User: The target is a DUF458 domain-containing protein from Eubacteriales.

Target sequence: MYSLTYGEVSFQEMVSIIKAYAVQDQDLEYVIAVGTDSQNSDFTKVPVTVGIHRIINKVGKGGIYFYEIKKIKKINNIRQKIFYETNLSIELALKLNHTFEESNIPHEIQVHVDVGYNGPTSQYVSEIKGWVKACGFQCIIKPDSYMASSVANRLSK

Starting nanobody, numbered sequentially: QVQLVESGGGLVQPGGSLRLSCAASGITSDIPVGGWYRQAPGKQRELVARSIGEDYTKYADSVKGRFTISRDNDKSTVYLQMNSLKPEDTAVYYCNIFELNLERGEVRESWGQGTQVTVSS

All structures and binding effects here are computed from models, not measured.

The first design is Y56M. The binder's Y56, in CDR2, rests against the target's helical residues L94 and H98. Is the variant predicted to bind more strongly?

Expert: No, it appears to bind more weakly. Methionine only grazes the target's L94, N97 and C135, and the H98 contact is gone. A flexible chain probably covers this surface less well than a flat ring.

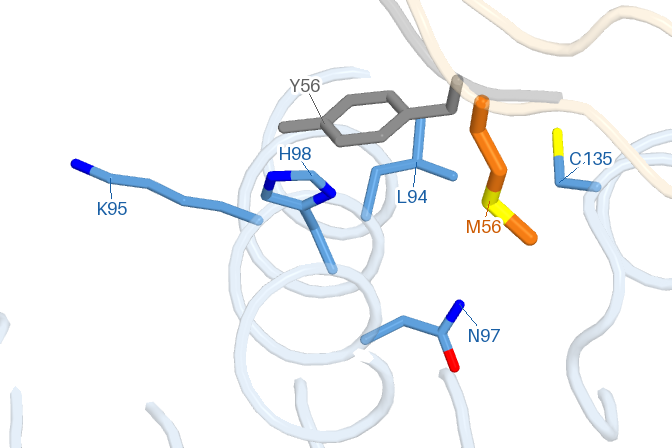
Y56M is shown with the old side chain in gray, the new one in orange, and target residues including L94, N97 and H98 in blue. These views use one predicted model apiece and draw its polar contacts as dashes; the text follows the consensus of the predictions, so the two can differ.

User: Does Y56N, replacing that same ring with a small amide, make this a better binder?

Expert: No, it is predicted to be no different. Asparagine lies against the target's L94 and hydrogen-bonds to its backbone and to N97, while the binder's D55 picks up the target's H98. These gains may offset the lost ring. The starting sequence remains the current lead.

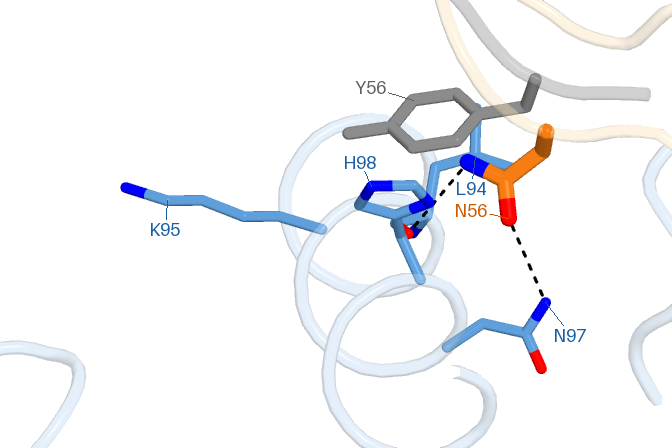
Y56N is shown beside target residues L94, K95, N97 and H98.

User: The binder's E106, in CDR3, only brushes the target's R79, F83 and E127. Does E106S weaken binding?

Expert: No, it strengthens predicted binding, and E106S is carried forward in the current lead. Serine makes the same faint contacts, so they don't explain the gain. Removing a negative charge near the target's E127 may help, or a smaller residue may suit the loop.

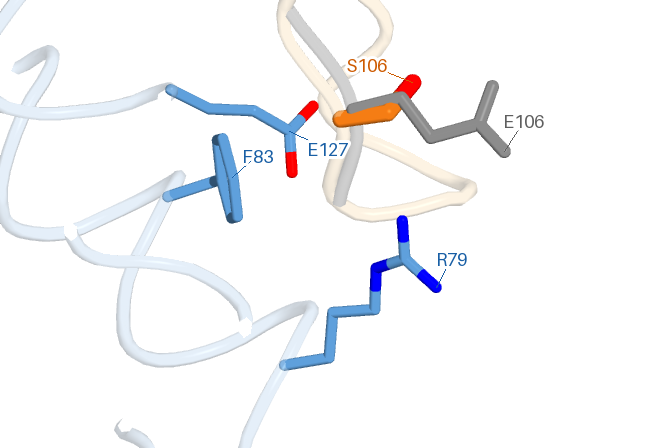
E106S is shown with target residues R79, F83 and E127.

User: The binder's L100, in CDR3, leans on the target's W131. Is the L100G variant predicted to bind more strongly?

Expert: No, it appears to bind far more weakly, and no reliable bound arrangement emerges. Glycine removes the hydrophobic side chain that meets the tryptophan and makes the backbone more flexible, either of which could unsettle the loop.

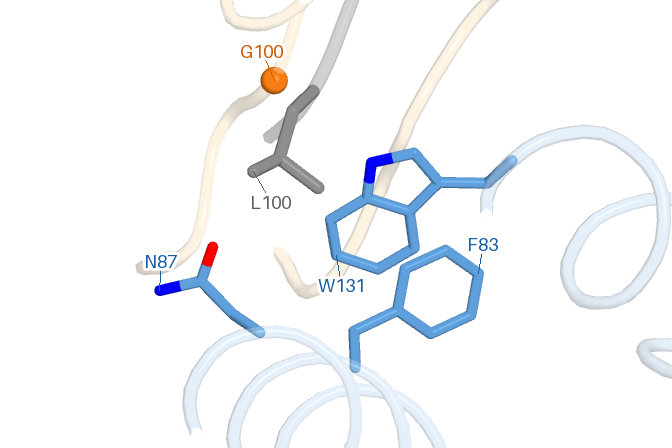
L100G is shown near target residues F83, N87 and W131.

User: The binder's new S106 is still only lightly in contact with the target's R79, F83 and E127. Does S106I make a better binder?

Expert: No, a much worse one is predicted, with no dependable placement on the target. Since serine also beats glutamate, this position may prefer something small and polar, and a bulky, beta-branched residue may distort the loop.

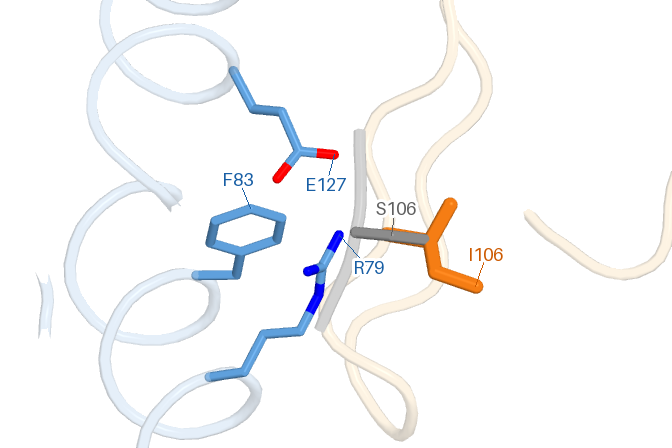
S106I is shown with target residues R79, F83 and E127.

User: The binder's F98, in CDR3, sits against the target's G130, W131 and A134. Does F98K weaken binding?

Expert: Yes, predicted binding falls sharply, and the variant cannot be positioned with confidence. The likely cause is trading a ring for a charged, flexible chain on a largely nonpolar stretch of helix.

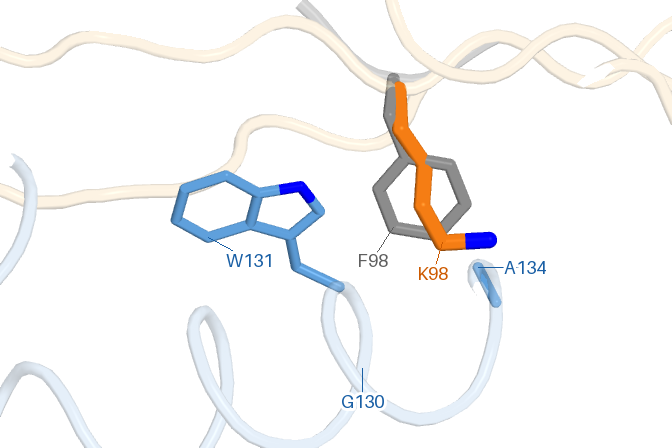
F98K is laid onto the earlier design's pose, beside target residues G130, W131 and A134.

User: Y56F removes the hydroxyl from the binder ring that meets the target's L94 and H98. Is this variant predicted to bind more strongly?

Expert: No, it appears comparable, and the current lead keeps tyrosine. Phenylalanine preserves both contacts, suggesting that the hydroxyl adds little. The binder's L102 loses its contact with the target's N87, at no evident net cost.

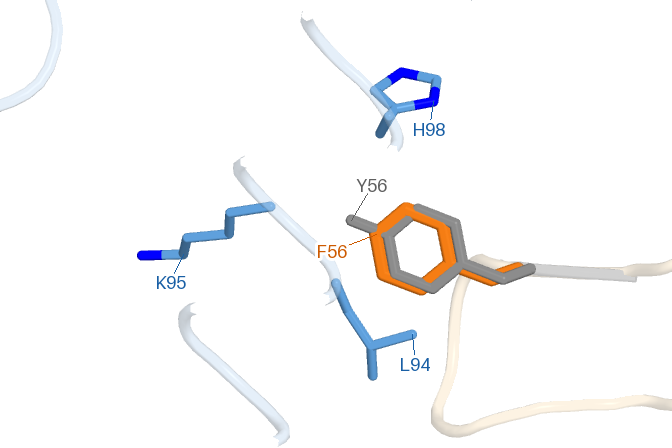
Y56F is shown beside target residues L94, K95 and H98.

User: The binder's R50, in CDR2, touches the target's A134 and hydrogen-bonds to its backbone. Does R50W improve the binder?

Expert: No, it is predicted to be far worse, and the model finds no convincing complex. Tryptophan probably cannot reproduce arginine's long reach to that backbone, and its rigid bulk may crowd the site.

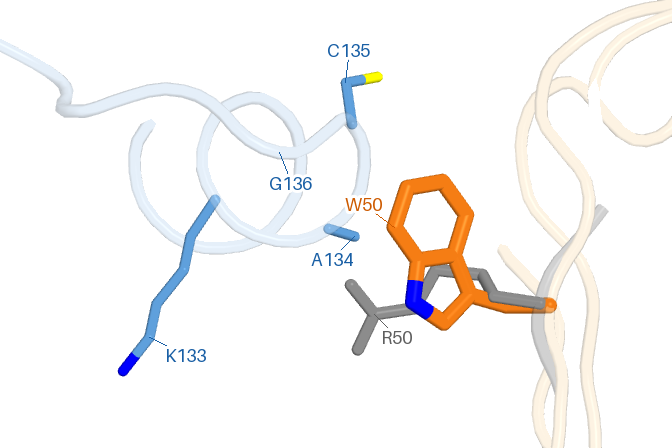
R50W is laid onto the earlier design's pose, near target residues K133, A134, C135 and G136.

User: The binder's V107, in CDR3, nestles among the target's F83, E127 and W131, with a backbone hydrogen bond to E127. Does V107N weaken binding?

Expert: Yes, greatly, according to the prediction, which leaves the binding mode uncertain. Asparagine is close to valine in size, but its polar amide is probably a poor partner for the aromatic rings.

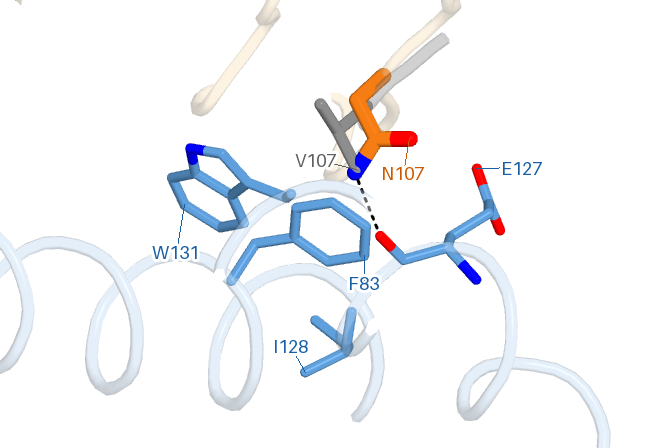
V107N is shown among target residues F83, E127, I128 and W131.

User: F98I puts an aliphatic side chain where the binder's ring covers the target's G130, W131 and A134. Is stronger binding predicted?

Expert: No, binding appears much weaker, with no trustworthy fit to the target. Taken with the lysine result, this suggests that being hydrophobic is not enough and that a flat shape matters.

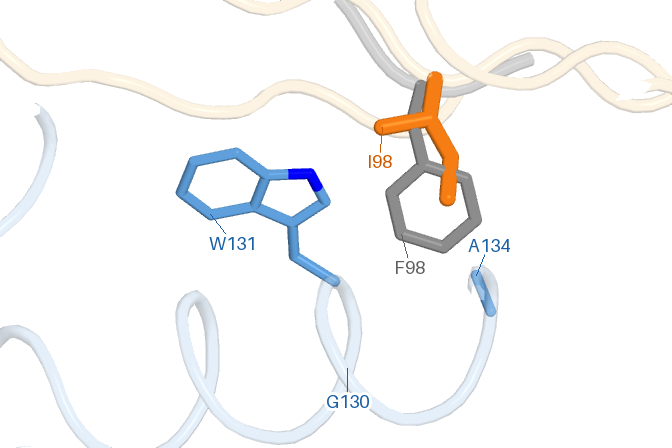
F98I is shown with target residues G130, W131 and A134.

User: The binder's P32, in CDR1, scarcely reaches the target's W131. Does P32H make a better binder?

Expert: Yes, it is predicted to, and the current lead becomes P32H/E106S. Histidine presses against the target's W131 and hydrogen-bonds to it. Elsewhere, the binder's Y56 gains contact with the target's K95, and the binder's K58 forms a salt bridge with the target's E101. A ring that can both pack and hydrogen-bond plausibly suits the tryptophan, and it may also shift how CDR2 settles.

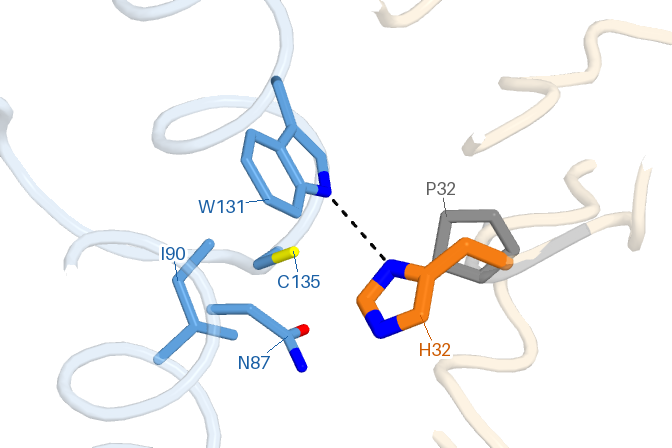
P32H is shown near target residues N87, I90, W131 and C135.

User: V107L adds a carbon to the binder residue lodged among the target's F83, E127 and W131. Does it weaken binding?

Expert: Yes, the predicted loss is large. Leucine touches the same residues, but the backbone hydrogen bond to the target's E127 disappears. The longer side chain may push the loop out of position.

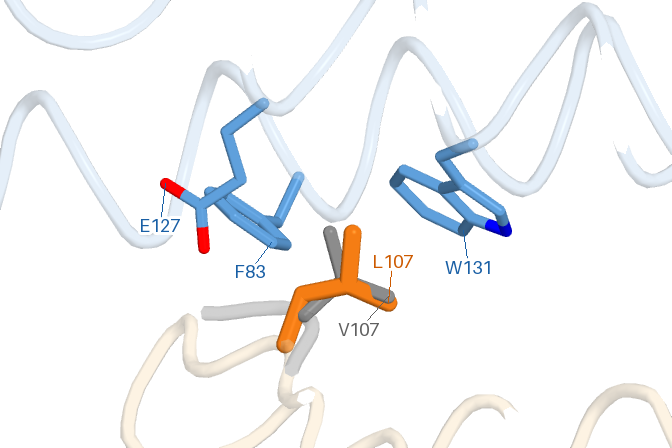
V107L is shown among target residues F83, E127 and W131.

User: The binder's Y56 now lies across the target's L94, K95 and H98. Is the Y56L variant predicted to bind more strongly?

Expert: No, it appears to bind more weakly. Of those contacts, leucine keeps only L94. Like methionine, it seems to offer neither a ring's coverage nor asparagine's compensating hydrogen bonds.

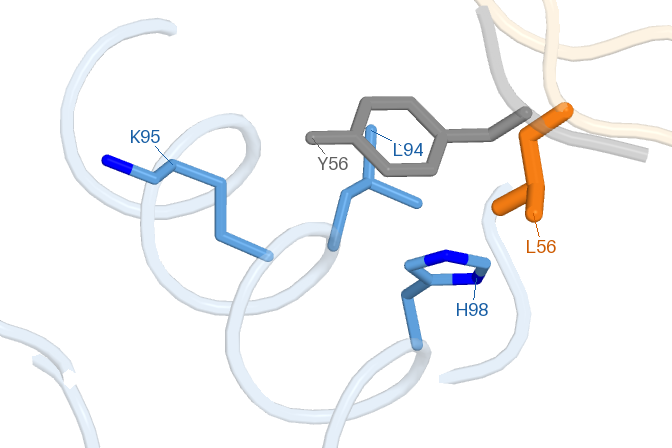
Y56L is shown beside target residues L94, K95 and H98.

User: V107M puts an unbranched chain where the binder's valine meets the target's F83, E127 and W131. Does that make a better binder?

Expert: No, the prediction is a far worse one. Methionine still touches the target's F83 and E127, but loses both W131 and the backbone hydrogen bond. Alongside asparagine and leucine, it points to a site that needs something both compact and nonpolar.

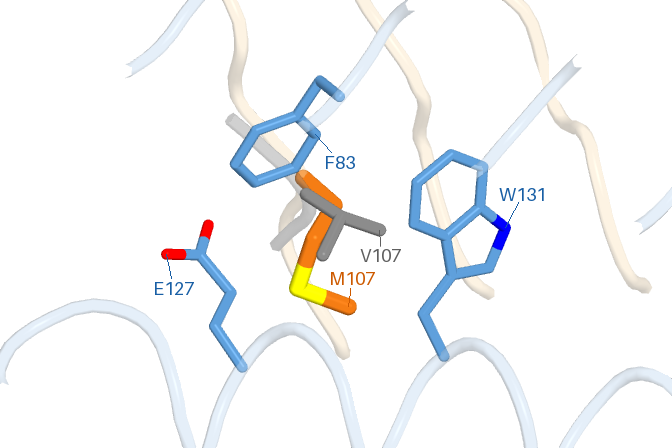
V107M is shown among target residues F83, E127 and W131.

User: The binder's G53, in CDR2, has no consistent contact with the target. Does G53R weaken binding?

Expert: No, predicted binding looks unaffected, and the substitution is not kept. Arginine reaches the target's E91, but no salt bridge appears. The added contact may be too exposed or mobile to matter.

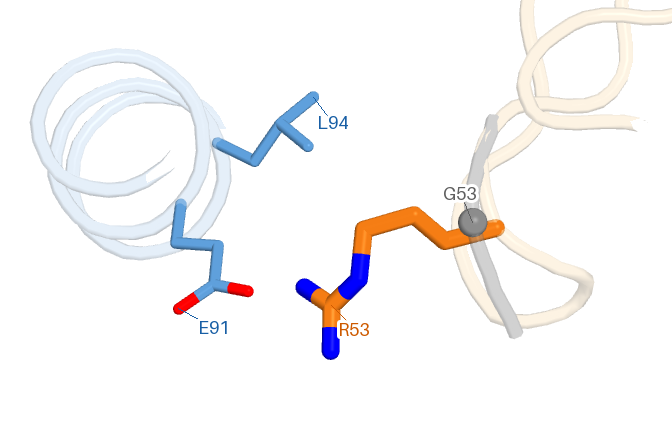
G53R is shown near target residues E91 and L94.

User: F98H swaps the binder's ring over the target's G130, W131 and A134 for a smaller, polar one. Is this variant predicted to bind more strongly?

Expert: No, it appears comparable, so phenylalanine stays. The new histidine retains only the target's A134, and the binder's V107 loses its packing against the target's E127. These thinner contacts don't explain the tolerance, but histidine has a flat aromatic ring, which lysine and isoleucine lack, and that may be what counts.

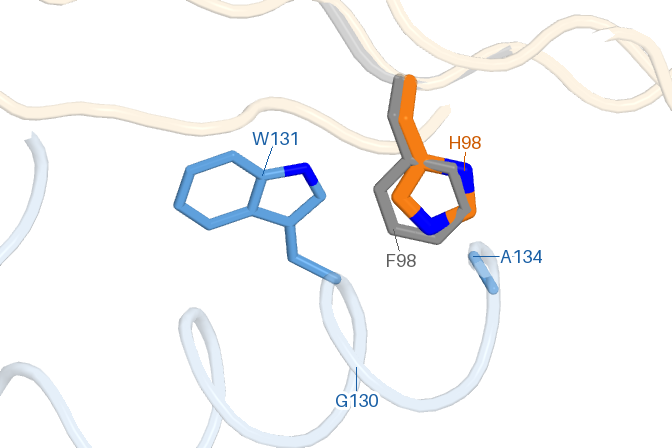
The binder substitution F98H is shown with target residues G130, W131 and A134.

User: Which design comes out best overall?

Expert: P32H/E106S, which is predicted to bind far better than the starting nanobody. Confidence in its modelled interface is moderate.

Final sequence: QVQLVESGGGLVQPGGSLRLSCAASGITSDIHVGGWYRQAPGKQRELVARSIGEDYTKYADSVKGRFTISRDNDKSTVYLQMNSLKPEDTAVYYCNIFELNLERGSVRESWGQGTQVTVSS

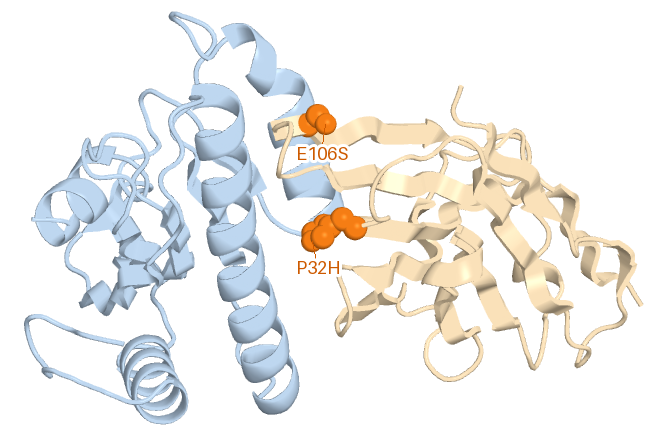
The whole final complex is shown with the target in pale blue, the binder in pale orange and the P32H/E106S side chains as orange spheres.

User: What does this target want from a binder?

Expert: The predictions favor a close fit around the target's W131 and nearby F83, E127 and A134. On the binder, that means histidine at 32 for packing and hydrogen bonding, a flat ring at 98, leucine's hydrophobic bulk at 100, and compact valine at 107 with its backbone hydrogen bond intact. They also favor small, polar serine at 106, and arginine at 50 to reach the backbone of the target's K133 and A134. Binder position 56, facing the target's L94, is more permissive, accepting tyrosine, phenylalanine or a hydrogen-bonding asparagine.

The predictions disfavor methionine or leucine at binder position 56. They weigh much more heavily against tryptophan at 50, lysine or isoleucine at 98, glycine at 100, isoleucine at 106, and a longer or polar side chain at 107.